# Fitting a nanobody to a DUF35 protein

The starting design is a 113-residue nanobody that rests its three CDR loops and a little framework against a DUF35 domain-containing protein from Pseudomonadota. Every structure and binding outcome here is computed rather than measured.

Target sequence: MSTEQPETLPVPPTRLRTPFFMEYPLGLFNGRFSREMRDNGRLMGMVCRHCGFSMLPPQAVCSVCHGENFEDPQWVEMGPEATVAGFMSFNMPFIDTNDLSVQSSAYPVGVLMVDSPGRNAGFLWHYIGETDLSKVHNGMRVRAVFRPEAERKGLMTDILYWEPVRDPATTQGD

Starting nanobody: EVQLVESGGGVVQPGGSLRLSCVASRINFALSIFAWYRQTPGNQRDWLATIMYDGEAHYADSVKGRFTVSRDNAKNTVYLQMNSLRPEDTALYYCRDILFDYWGQGTLVTVSS

This is the structural model for those sequences.
């Protein structure tokens, strides 16, 4: 239980938290996105009805064309695989704000192009489940690893990390 | 560290044209999505145009038909061609990488007679 001033603090805006430093604005669709992660271990995003851009997390106003998607939202399942578009590494412990645990080693954080039936990938910041940085590269394929259902809370930390997918069998044969 | 550097701003008469450039460094330019915004003092930044990694462009109604966004992946550069400029186009113009949420420092455009 926190020792801060809980009774007087304003309710913060609804945001999707990560365990490190990023918050995603979820807007009107926060409930379904969160419930699908918690209850079904899957990512539900939206395809913009105006331009076809895959919005992950889902948004009512498209960040690409600024078109409004309030009516008849085009929900789609995205993932569970993604492609790493870029990454950065940390080498210091941090506190997981969801359960106050201390993470003593950090996975790299990537911008992930999550597979989508829309015209483009959904983009998401999350951990890459590989501590040997020589094995992490742009273009690698990864797959979401969800916490067991009993541990999921409808937060982005319901995904532990994105683990590499069978790199030697498929990557260099393109 | 990522840098976005805008250039090409200046003073131009109404009806004139300018071409802004945004050079990106230390990013995977070909995968990213870029947008142009502008800001007048005391106001929030206004979205103008977005260019997708495949070259598809989207425009705000206020600039559609007058402004054209384009990209040259070989030069890591995004362009904004501004035609038929009006005094109300006077602003600080910013380039943004939407996917990585980086902003440039801006370039000033002044449209005055």
């Amino acid at each position: 239980m926190s020792t801060e001033q809980p009774e007087t603090l304003p309710v913060p805006p609804t945001r999707l938290r990560t365990p490190f430093f990023m918050e995603y604005p979820l807007g009107l669709f926060n409930g379904r996105f969160s419930r699908e992660m918690r209850d079904n271990g899957r990512l539900m995003g939206m395809v913009c009805r105006h331009c076809g851009f895959s919005m992950l997390p889902p948004q009512a106003v498209c960040s690409v064309c600024h078109g409004e998607n309030f009516e008849d939202p085009q929900w789609v399942e995205m993932g569970p695989e993604a492609t790493v578009a870029g990454f950065m590494s940390f080498n210091m412990p941090f506190i997981d704000t969801n359960d106050l645990s201390v993470q003593s080693s950090a996975y790299p954080v990537g911008v992930l192009m999550v597979d989508s039936p829309g015209r483009n990938a959904g983009f998401l910041w999350h951990y890459i489940g590989e501590t040997d940085l020589s094995k992490v590269h742009n273009g690698m394929r990864v797959r979401a690893v969800f916490r067991p259902e009993a541990e999921r809370k409808g937060l982005m930390t319901d995904i532990l990390y994105w683990e590499p997918v069978r790199d030697p069998a498929t990557t260099q044969g393109d | 560290e990522v840098q976005l550097v805008e250039s090409g701003g200046g003073v131009v008469q109404p009806g004139g044209s300018l071409r802004l450039s945004c050079v990106a460094s230390r990013i995977n330019f070909a995968l990213s999505i870029f947008a142009w915004y502008r800001q007048t003092p005391g106001n929030q930044r206004d979205w103008l145009a977005t260019i997708m990694y495949d070259g598809e462009a989207h425009y705000a109604d206020s600039v559609k038909g007058r402004f054209t966004v384009s990209r040259d992946n070989a030069k890591n550069t995004v362009y904004l061609q501004m035609n038929s400029l009006r005094p109300e186009d006077t602003a600080l113009y910013y380039c943004r990488d939407i996917l990585f949420d980086y902003w440039g420092q801006g370039t000033l455009v002044t449209v005055s007679s």

Numbering runs sequentially along each chain, without an antibody scheme. The binder's W47, T50, M52 and H58 gather around a patch formed by target C51, F53, V64 and C65. In CDR3, L99 and F100 meet hydrophobic strands bearing target V111, F123 and W125. The binder's D54 and E56 form salt bridges with target R119.

Each variant adds mutations to the incumbent, the best binder so far.

## CDR2 and the target's cysteine patch

Is T50→F with H58→N and R96→K predicted to be affinity-enhancing, affinity-reducing or neutral? T50 hydrogen-bonds to target V64's backbone, H58 touches target C51, V64 and C65, and R96 has no stable partner.

Affinity-enhancing, and this variant becomes the incumbent. The pose shifts: F50 covers target C51, G52 and F53, N58 bonds to target C51's backbone, and framework Y37 takes over the bond to V64. The ring probably fills space threonine cannot, though no mutation earns the credit alone.

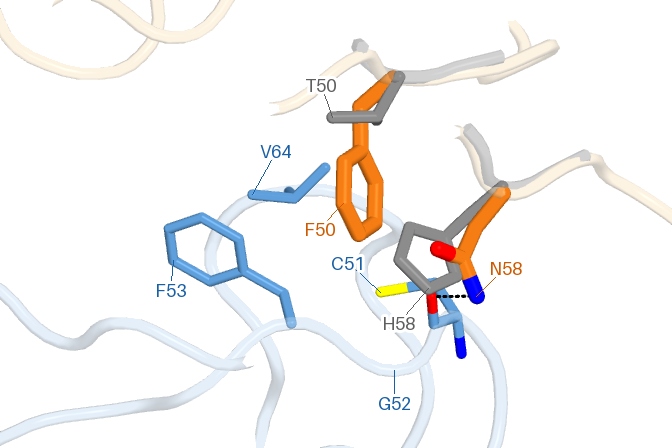
T50→F and H58→N beside target C51, G52, F53 and V64, with old side chains gray, new ones orange and target residues blue. In every panel, a dashed line is a polar contact in that particular model; only those that persist from model to model count as bonds in the text.

Would F50→T, D54→N, N58→F and K96→R help or hurt? F50 and N58 hold target C51, D54 now only grazes target R119, and K96 sits free.

Hurt, and badly, in the prediction. T50 returns to target V64, F58 lies over the cysteine patch, and the binder's Y37 loses its bond. The shift appears to undo the new seating.

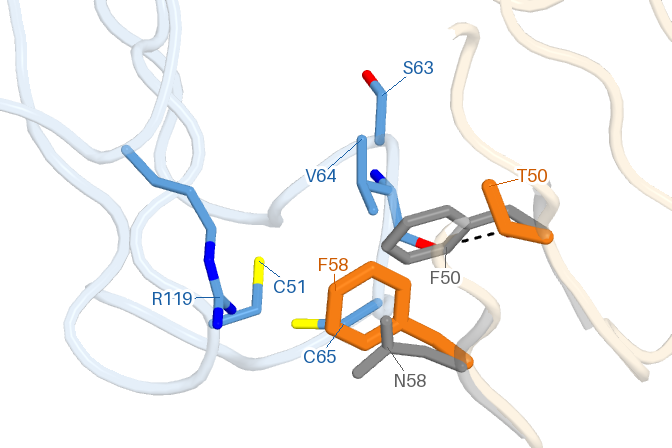
F50→T and N58→F near target C51, V64 and C65.

## CDR3 and its neighbouring loops

If the binder carried L31→P, D54→S, I98→T and L99→P, would it bind more strongly? L31 touches target N138 and D54 skims R119; I98 meets target F53 and V64, and L99 meets V111, M113 and F123.

No, predicted binding weakens sharply, with no reliable pose. Prolines may distort the loops while threonine removes hydrophobic surface.

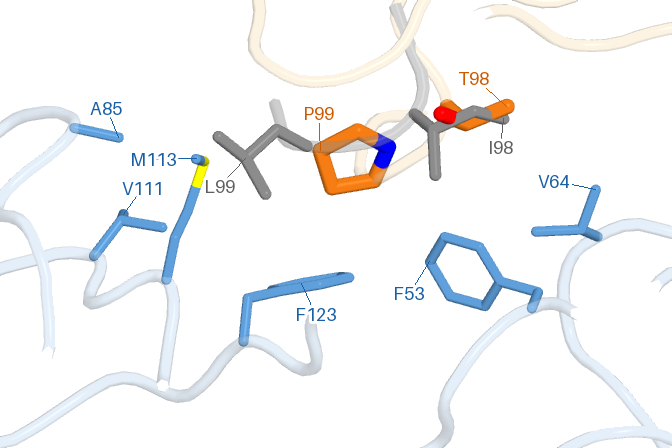
L99→P and I98→T overlaid on the earlier pose, near target F53, V64 and F123.

Quick check on S32→N, F50→T, N58→H and K96→R: gain, loss or wash? F50 and N58 engage target C51, while S32 and K96 lack steady contacts.

A predicted loss. This is the starting design plus N32, which finds no partner. The original contacts of T50 and H58 return, apparently bringing the weaker pose with them.

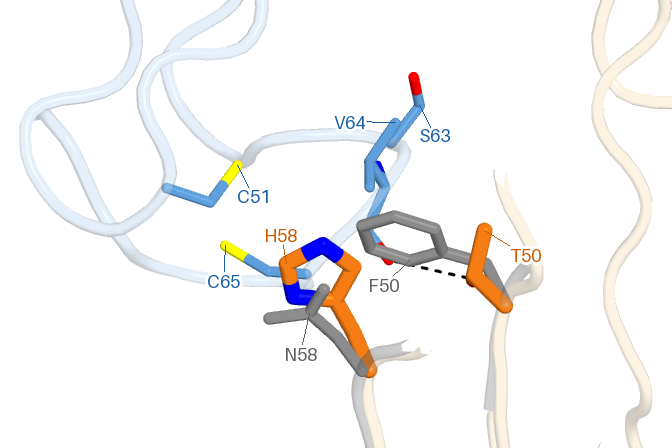
F50→T and N58→H near target C51, V64 and C65.

Is binding worse or better with F50→D, Y53→G, D54→L and L99→R? F50 covers target C51 through F53, Y53 touches target M113 and A121, D54 brushes target R119, and L99 sits on the hydrophobic strands.

Far worse, as modelled, and no convincing placement emerges. Putting charges against two nonpolar patches is a likely cost.

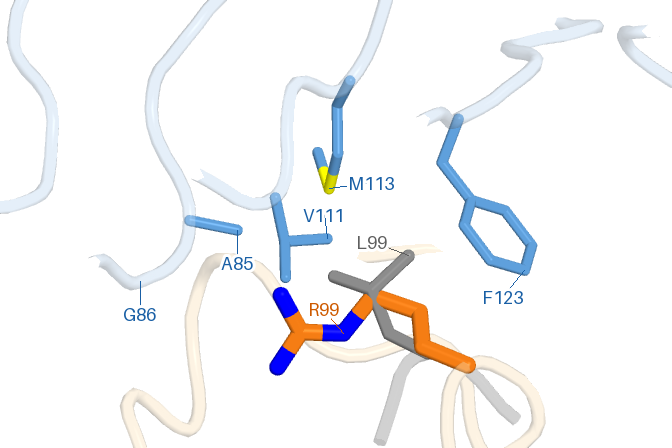
L99→R overlaid on the earlier pose, near target V111, M113 and F123.

Should D54→T, N58→Q and I98→L raise affinity, reduce it or leave it alone? D54 grazes target R119, N58 bonds to target C51, and I98 spans target F53 and V64.

Predicted affinity falls, despite new CDR1 contacts. T54 has no partner, Q58 loses the backbone bond, and L98 keeps only target V64. Side-chain length and branching seem to matter even when the chemistry is conserved.

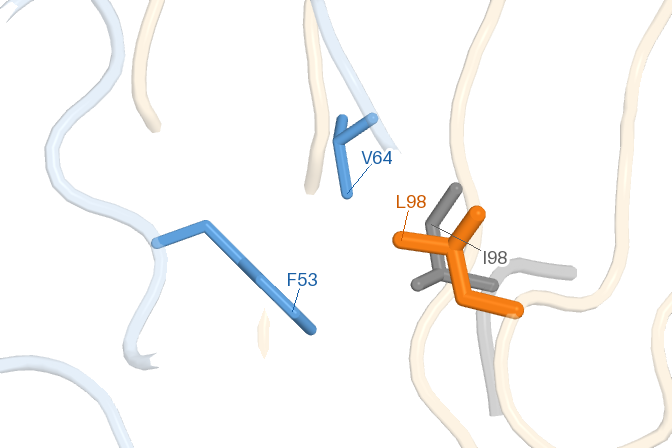
I98→L beside target F53 and V64.

## Binder positions 50 and 58

Would F50→T and N58→V help or hurt? Both old residues touch target C51, and F50 also reaches G52 and F53.

They hurt modelled binding severely. The pose shifts, with T50 bonding to target V64 and V58 touching V64 and C65. Binder K96 stays, so that lysine alone evidently cannot sustain the earlier gain.

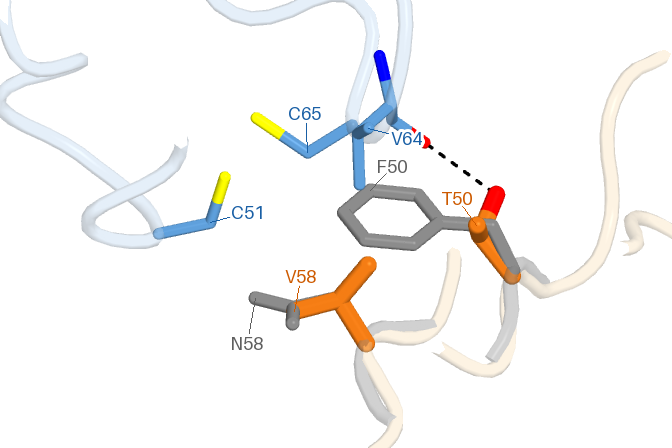
F50→T and N58→V near target C51, V64 and C65.

## The hydrophobic strands and their rim

With L31→R, D54→T, N58→G and L99→I, would binding get stronger? L31 touches target N138, D54 skims target R119, N58 bonds to target C51, and L99 rests on the strands.

No, it is predicted to weaken greatly. There is no dependable pose to explain why, though glycine gives up asparagine's hydrogen-bonding side chain.

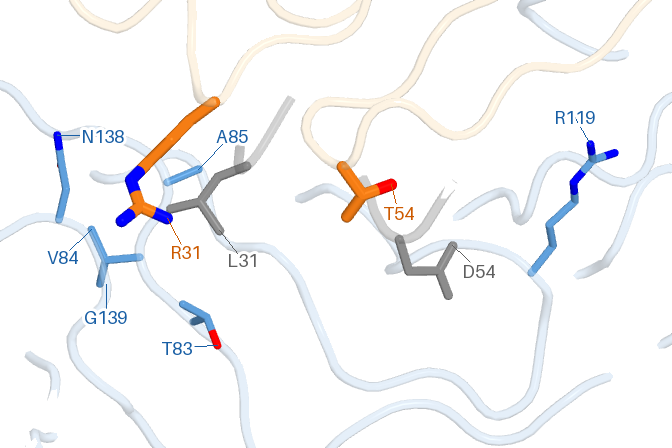
L31→R and D54→T with target A85, R119 and N138.

Gain, loss or wash for D54→M, E56→W and L99→F? Both acids lightly touch target R119, while L99 contacts target V111, M113 and F123.

A large computed loss. W56 leans on target R119 and M54 sits free, while F99 retains only target F123. The rigid ring may fit poorly where leucine nestles.

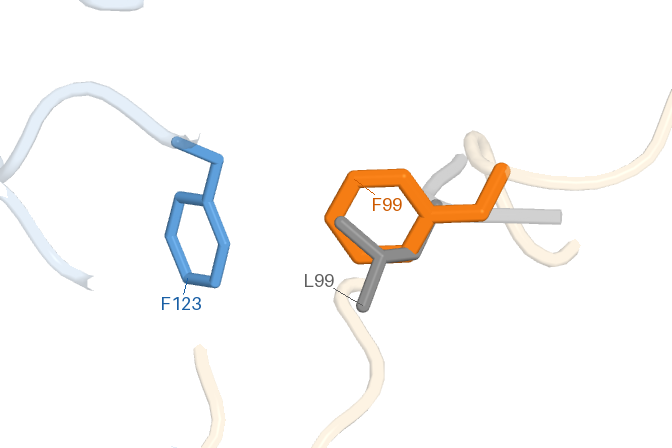
L99→F beside target F123.

Is binding worse or better with L31→I, M52→Y, N58→I and L99→M? The old residues meet the target's N138, A121, C51 and hydrophobic strands, respectively.

Much worse, by prediction. I31 reaches target A85 and M113, and Y52 reaches target R119 and N120. However, I58 cannot make the backbone bond, and M99 trades target V111 and M113 for A85. Those losses plausibly outweigh the additions.

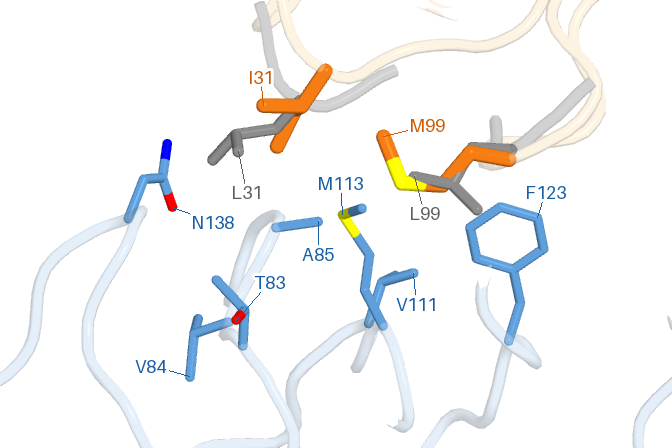
L99→M and L31→I near target A85, M113 and F123.

How would you classify M52→V, D54→Q, I98→W and L99→I: enhancing, reducing or neutral? M52 touches target A121, D54 brushes target R119, I98 meets target F53 and V64, and L99 covers the strands.

Strongly reducing for predicted affinity, with the pose left uncertain. Tryptophan may be too bulky for position 98, although its effect is not isolated.

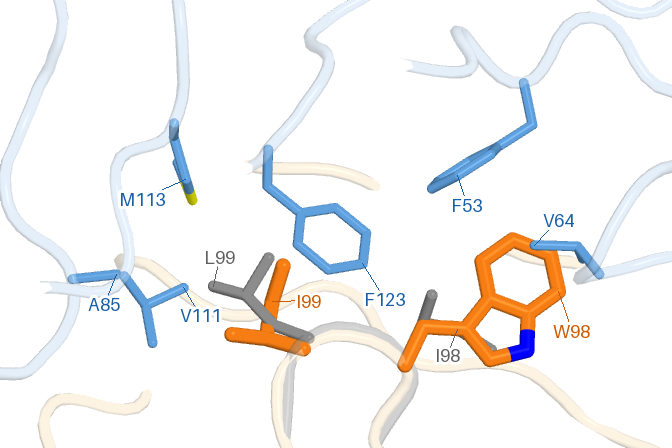
I98→W and L99→I overlaid on the earlier pose, near target F53, V64 and F123.

## Around target F53

Would F50→R, Y53→E and N58→K help or hurt? F50 and N58 share target C51, while Y53 lies against target M113 and A121.

They hurt heavily in the model, which finds no trustworthy pose. All three introduce charge, probably costly where the interface excludes water.

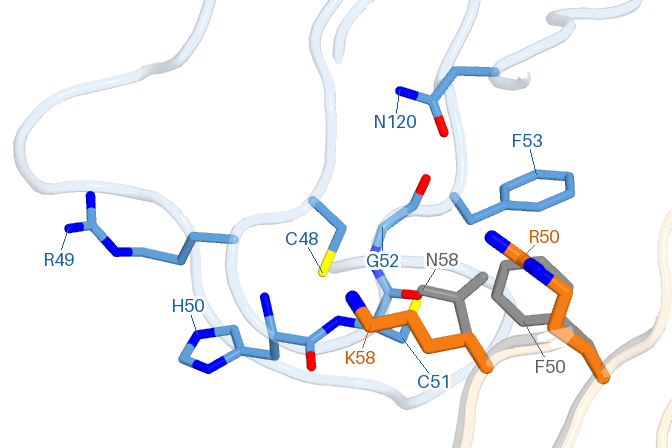
F50→R and N58→K overlaid on the earlier pose, near target C51, G52 and F53.

If the binder carried I33→K and F50→Y, would its grip strengthen? Both old side chains press against target F53.

No, predicted binding is far weaker and the placement unresolved. Burying lysine is a plausible penalty, and tyrosine's hydroxyl may add another.

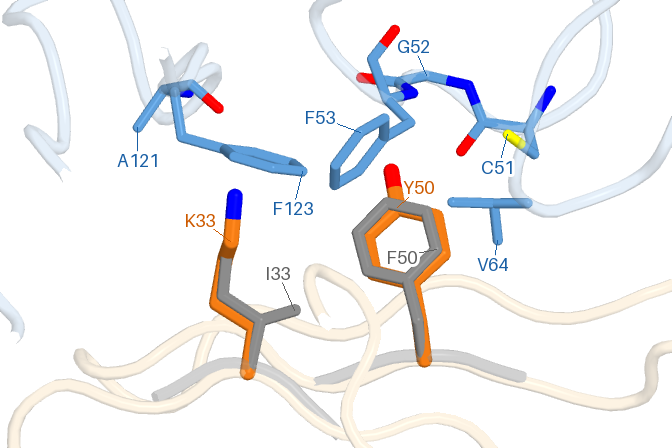
F50→Y and I33→K overlaid on the earlier pose, near target G52, F53 and F123.

Do F50→L, Y53→F and F100→L add up to a gain, loss or wash? F50 covers target C51 through F53, Y53 touches target M113 and A121, and F100 meets target G86 and V111.

A steep predicted loss, without a credible pose. All the replacements are nonpolar, suggesting that hydrophobicity needs a matching shape.

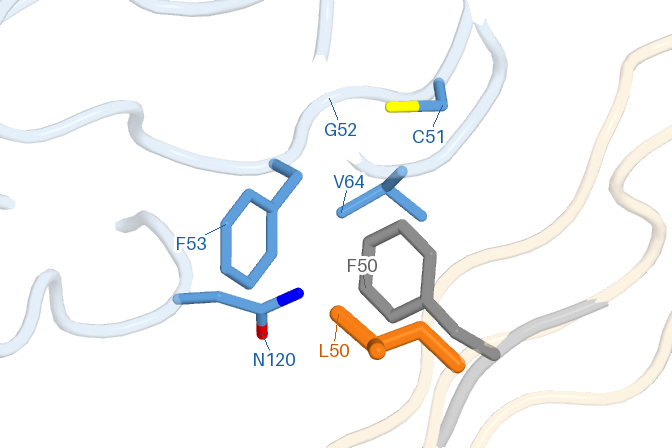
F50→L near target C51, G52 and F53.

## The target's N120 loop and nearby surfaces

Is binding worse or better with N28→V, M52→Q, D54→N and L99→V? N28 grazes target A85 and N138, M52 touches target A121, D54 skims target R119, and L99 sits on the strands.

Better, as predicted, and all four mutations carry forward. Q52 touches target N120 and bonds to A121's backbone, while binder F50 and N58 also reach N120. V99 keeps leucine's partners; V28 and N54 make little or no contact. A firmer hold on this target loop may explain the gain.

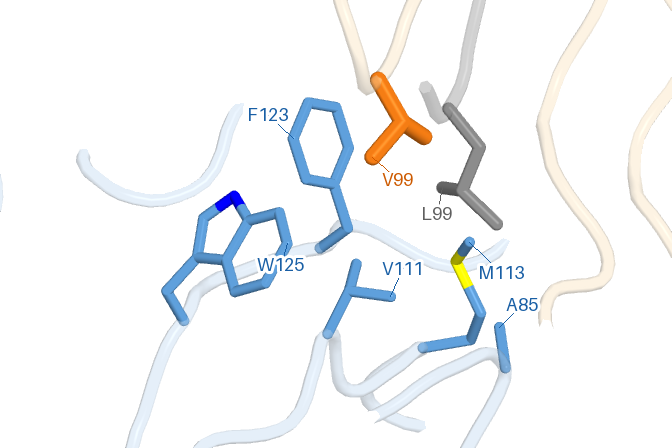
L99→V near target V111, M113 and F123.

Is F50→V with A57→L affinity-enhancing, affinity-reducing or neutral? F50 now touches target C51, G52, F53 and N120, while A57 has no steady partner.

Predicted affinity drops sharply. V50 only brushes target C51 and V64, and L57 stays unengaged. Valine is probably too short to replace the ring.

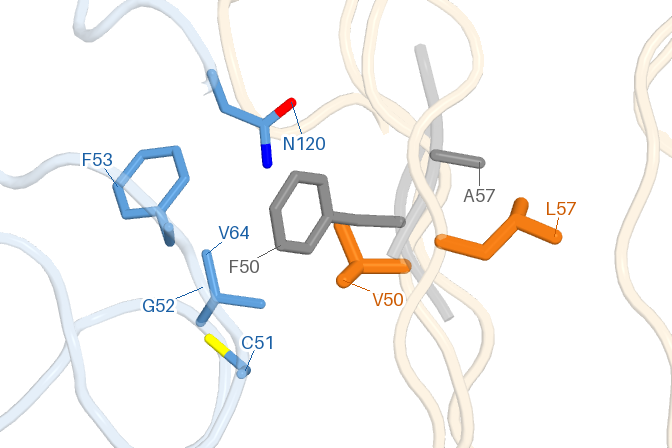
F50→V and A57→L with target C51, F53 and V64.

Would F50→Y and I98→V help or hurt? F50 bridges target C51 through F53 and N120, and I98 touches target F53 and V64.

Hurt, according to the model. V98 keeps its partners and Y50 bonds to the backbone of target G52 and F53, but binder positions 50 and 58 both lose N120. Q52's bond moves from target A121 to N120. New hydrogen bonds may not repay the disturbance around them.

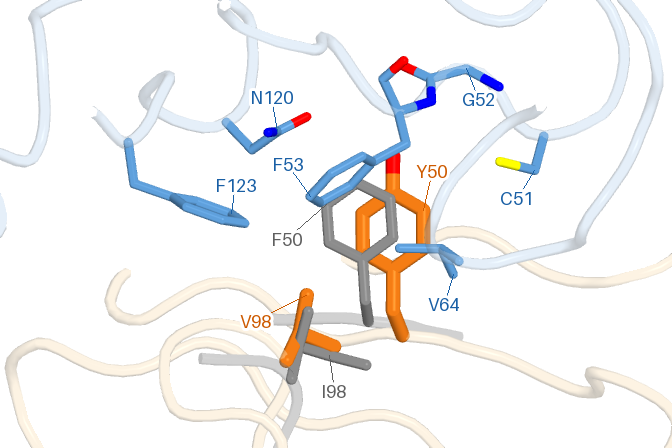
F50→Y and I98→V near target G52, F53 and V64.

If the binder carried L31→A and Q52→Y, would binding get stronger? L31 now touches target A85, and Q52 engages target N120 and A121.

Yes, predicted binding strengthens, making this the incumbent. A31 still touches target A85. Y52 preserves glutamine's contacts, including the backbone bond, and adds target F53 and M113. That bridging probably helps, but A31 arrives with it, and Y52 also appears in an earlier, much weaker variant, so context seems to matter.

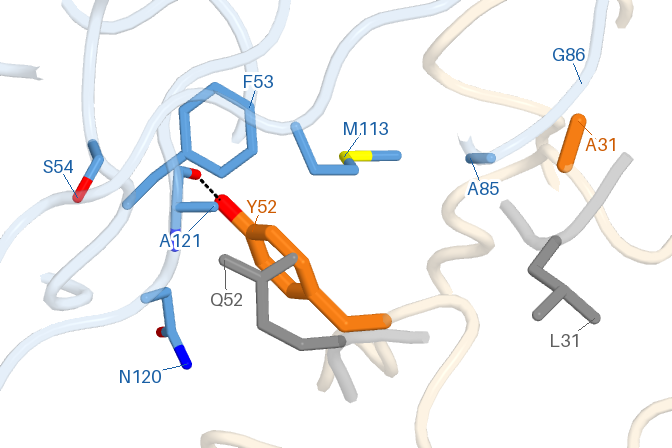
Q52→Y and L31→A near target F53, A85, M113 and A121.

## What this target wants

The best design carries N28→V, L31→A, T50→F, M52→Y, D54→N, H58→N, R96→K and L99→V. Its interface is confidently modelled, and its predicted binding is far better than the starting design's.

Final nanobody: EVQLVESGGGVVQPGGSLRLSCVASRIVFAASIFAWYRQTPGNQRDWLAFIYYNGEANYADSVKGRFTVSRDNAKNTVYLQMNSLRPEDTALYYCKDIVFDYWGQGTLVTVSS

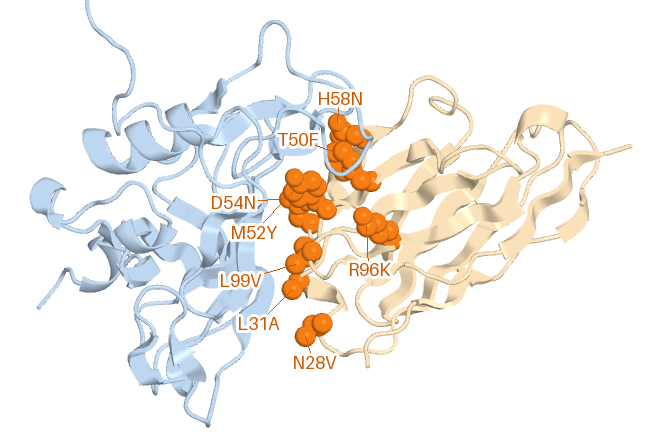
The final complex, with the target pale blue, the binder pale orange and side chains that differ from the start as orange spheres.

The predictions favor a closely fitted hydrophobic surface, secured by hydrogen bonds to the target's backbone. Phenylalanine at binder position 50 covers target C51, G52, F53 and N120, and every variant replacing it fares worse. Asparagine at 58 bonds to target C51, while framework Y37 and W47 hold V64. Tyrosine at 52 can link target F53 and M113 to A121.

In CDR3, the predictions favor isoleucine at 98 against target F53 and V64, valine or leucine at 99 against V111 and F123, and keeping phenylalanine at 100 beside W125. The starting salt bridges to target R119 appear dispensable.

They disfavor charge on the nonpolar patches, proline in the contact loops, large aromatics at 98 or 99, and losing the backbone bond at 58. Because the mutations come in groups, each preference is an inference from the combinations tried.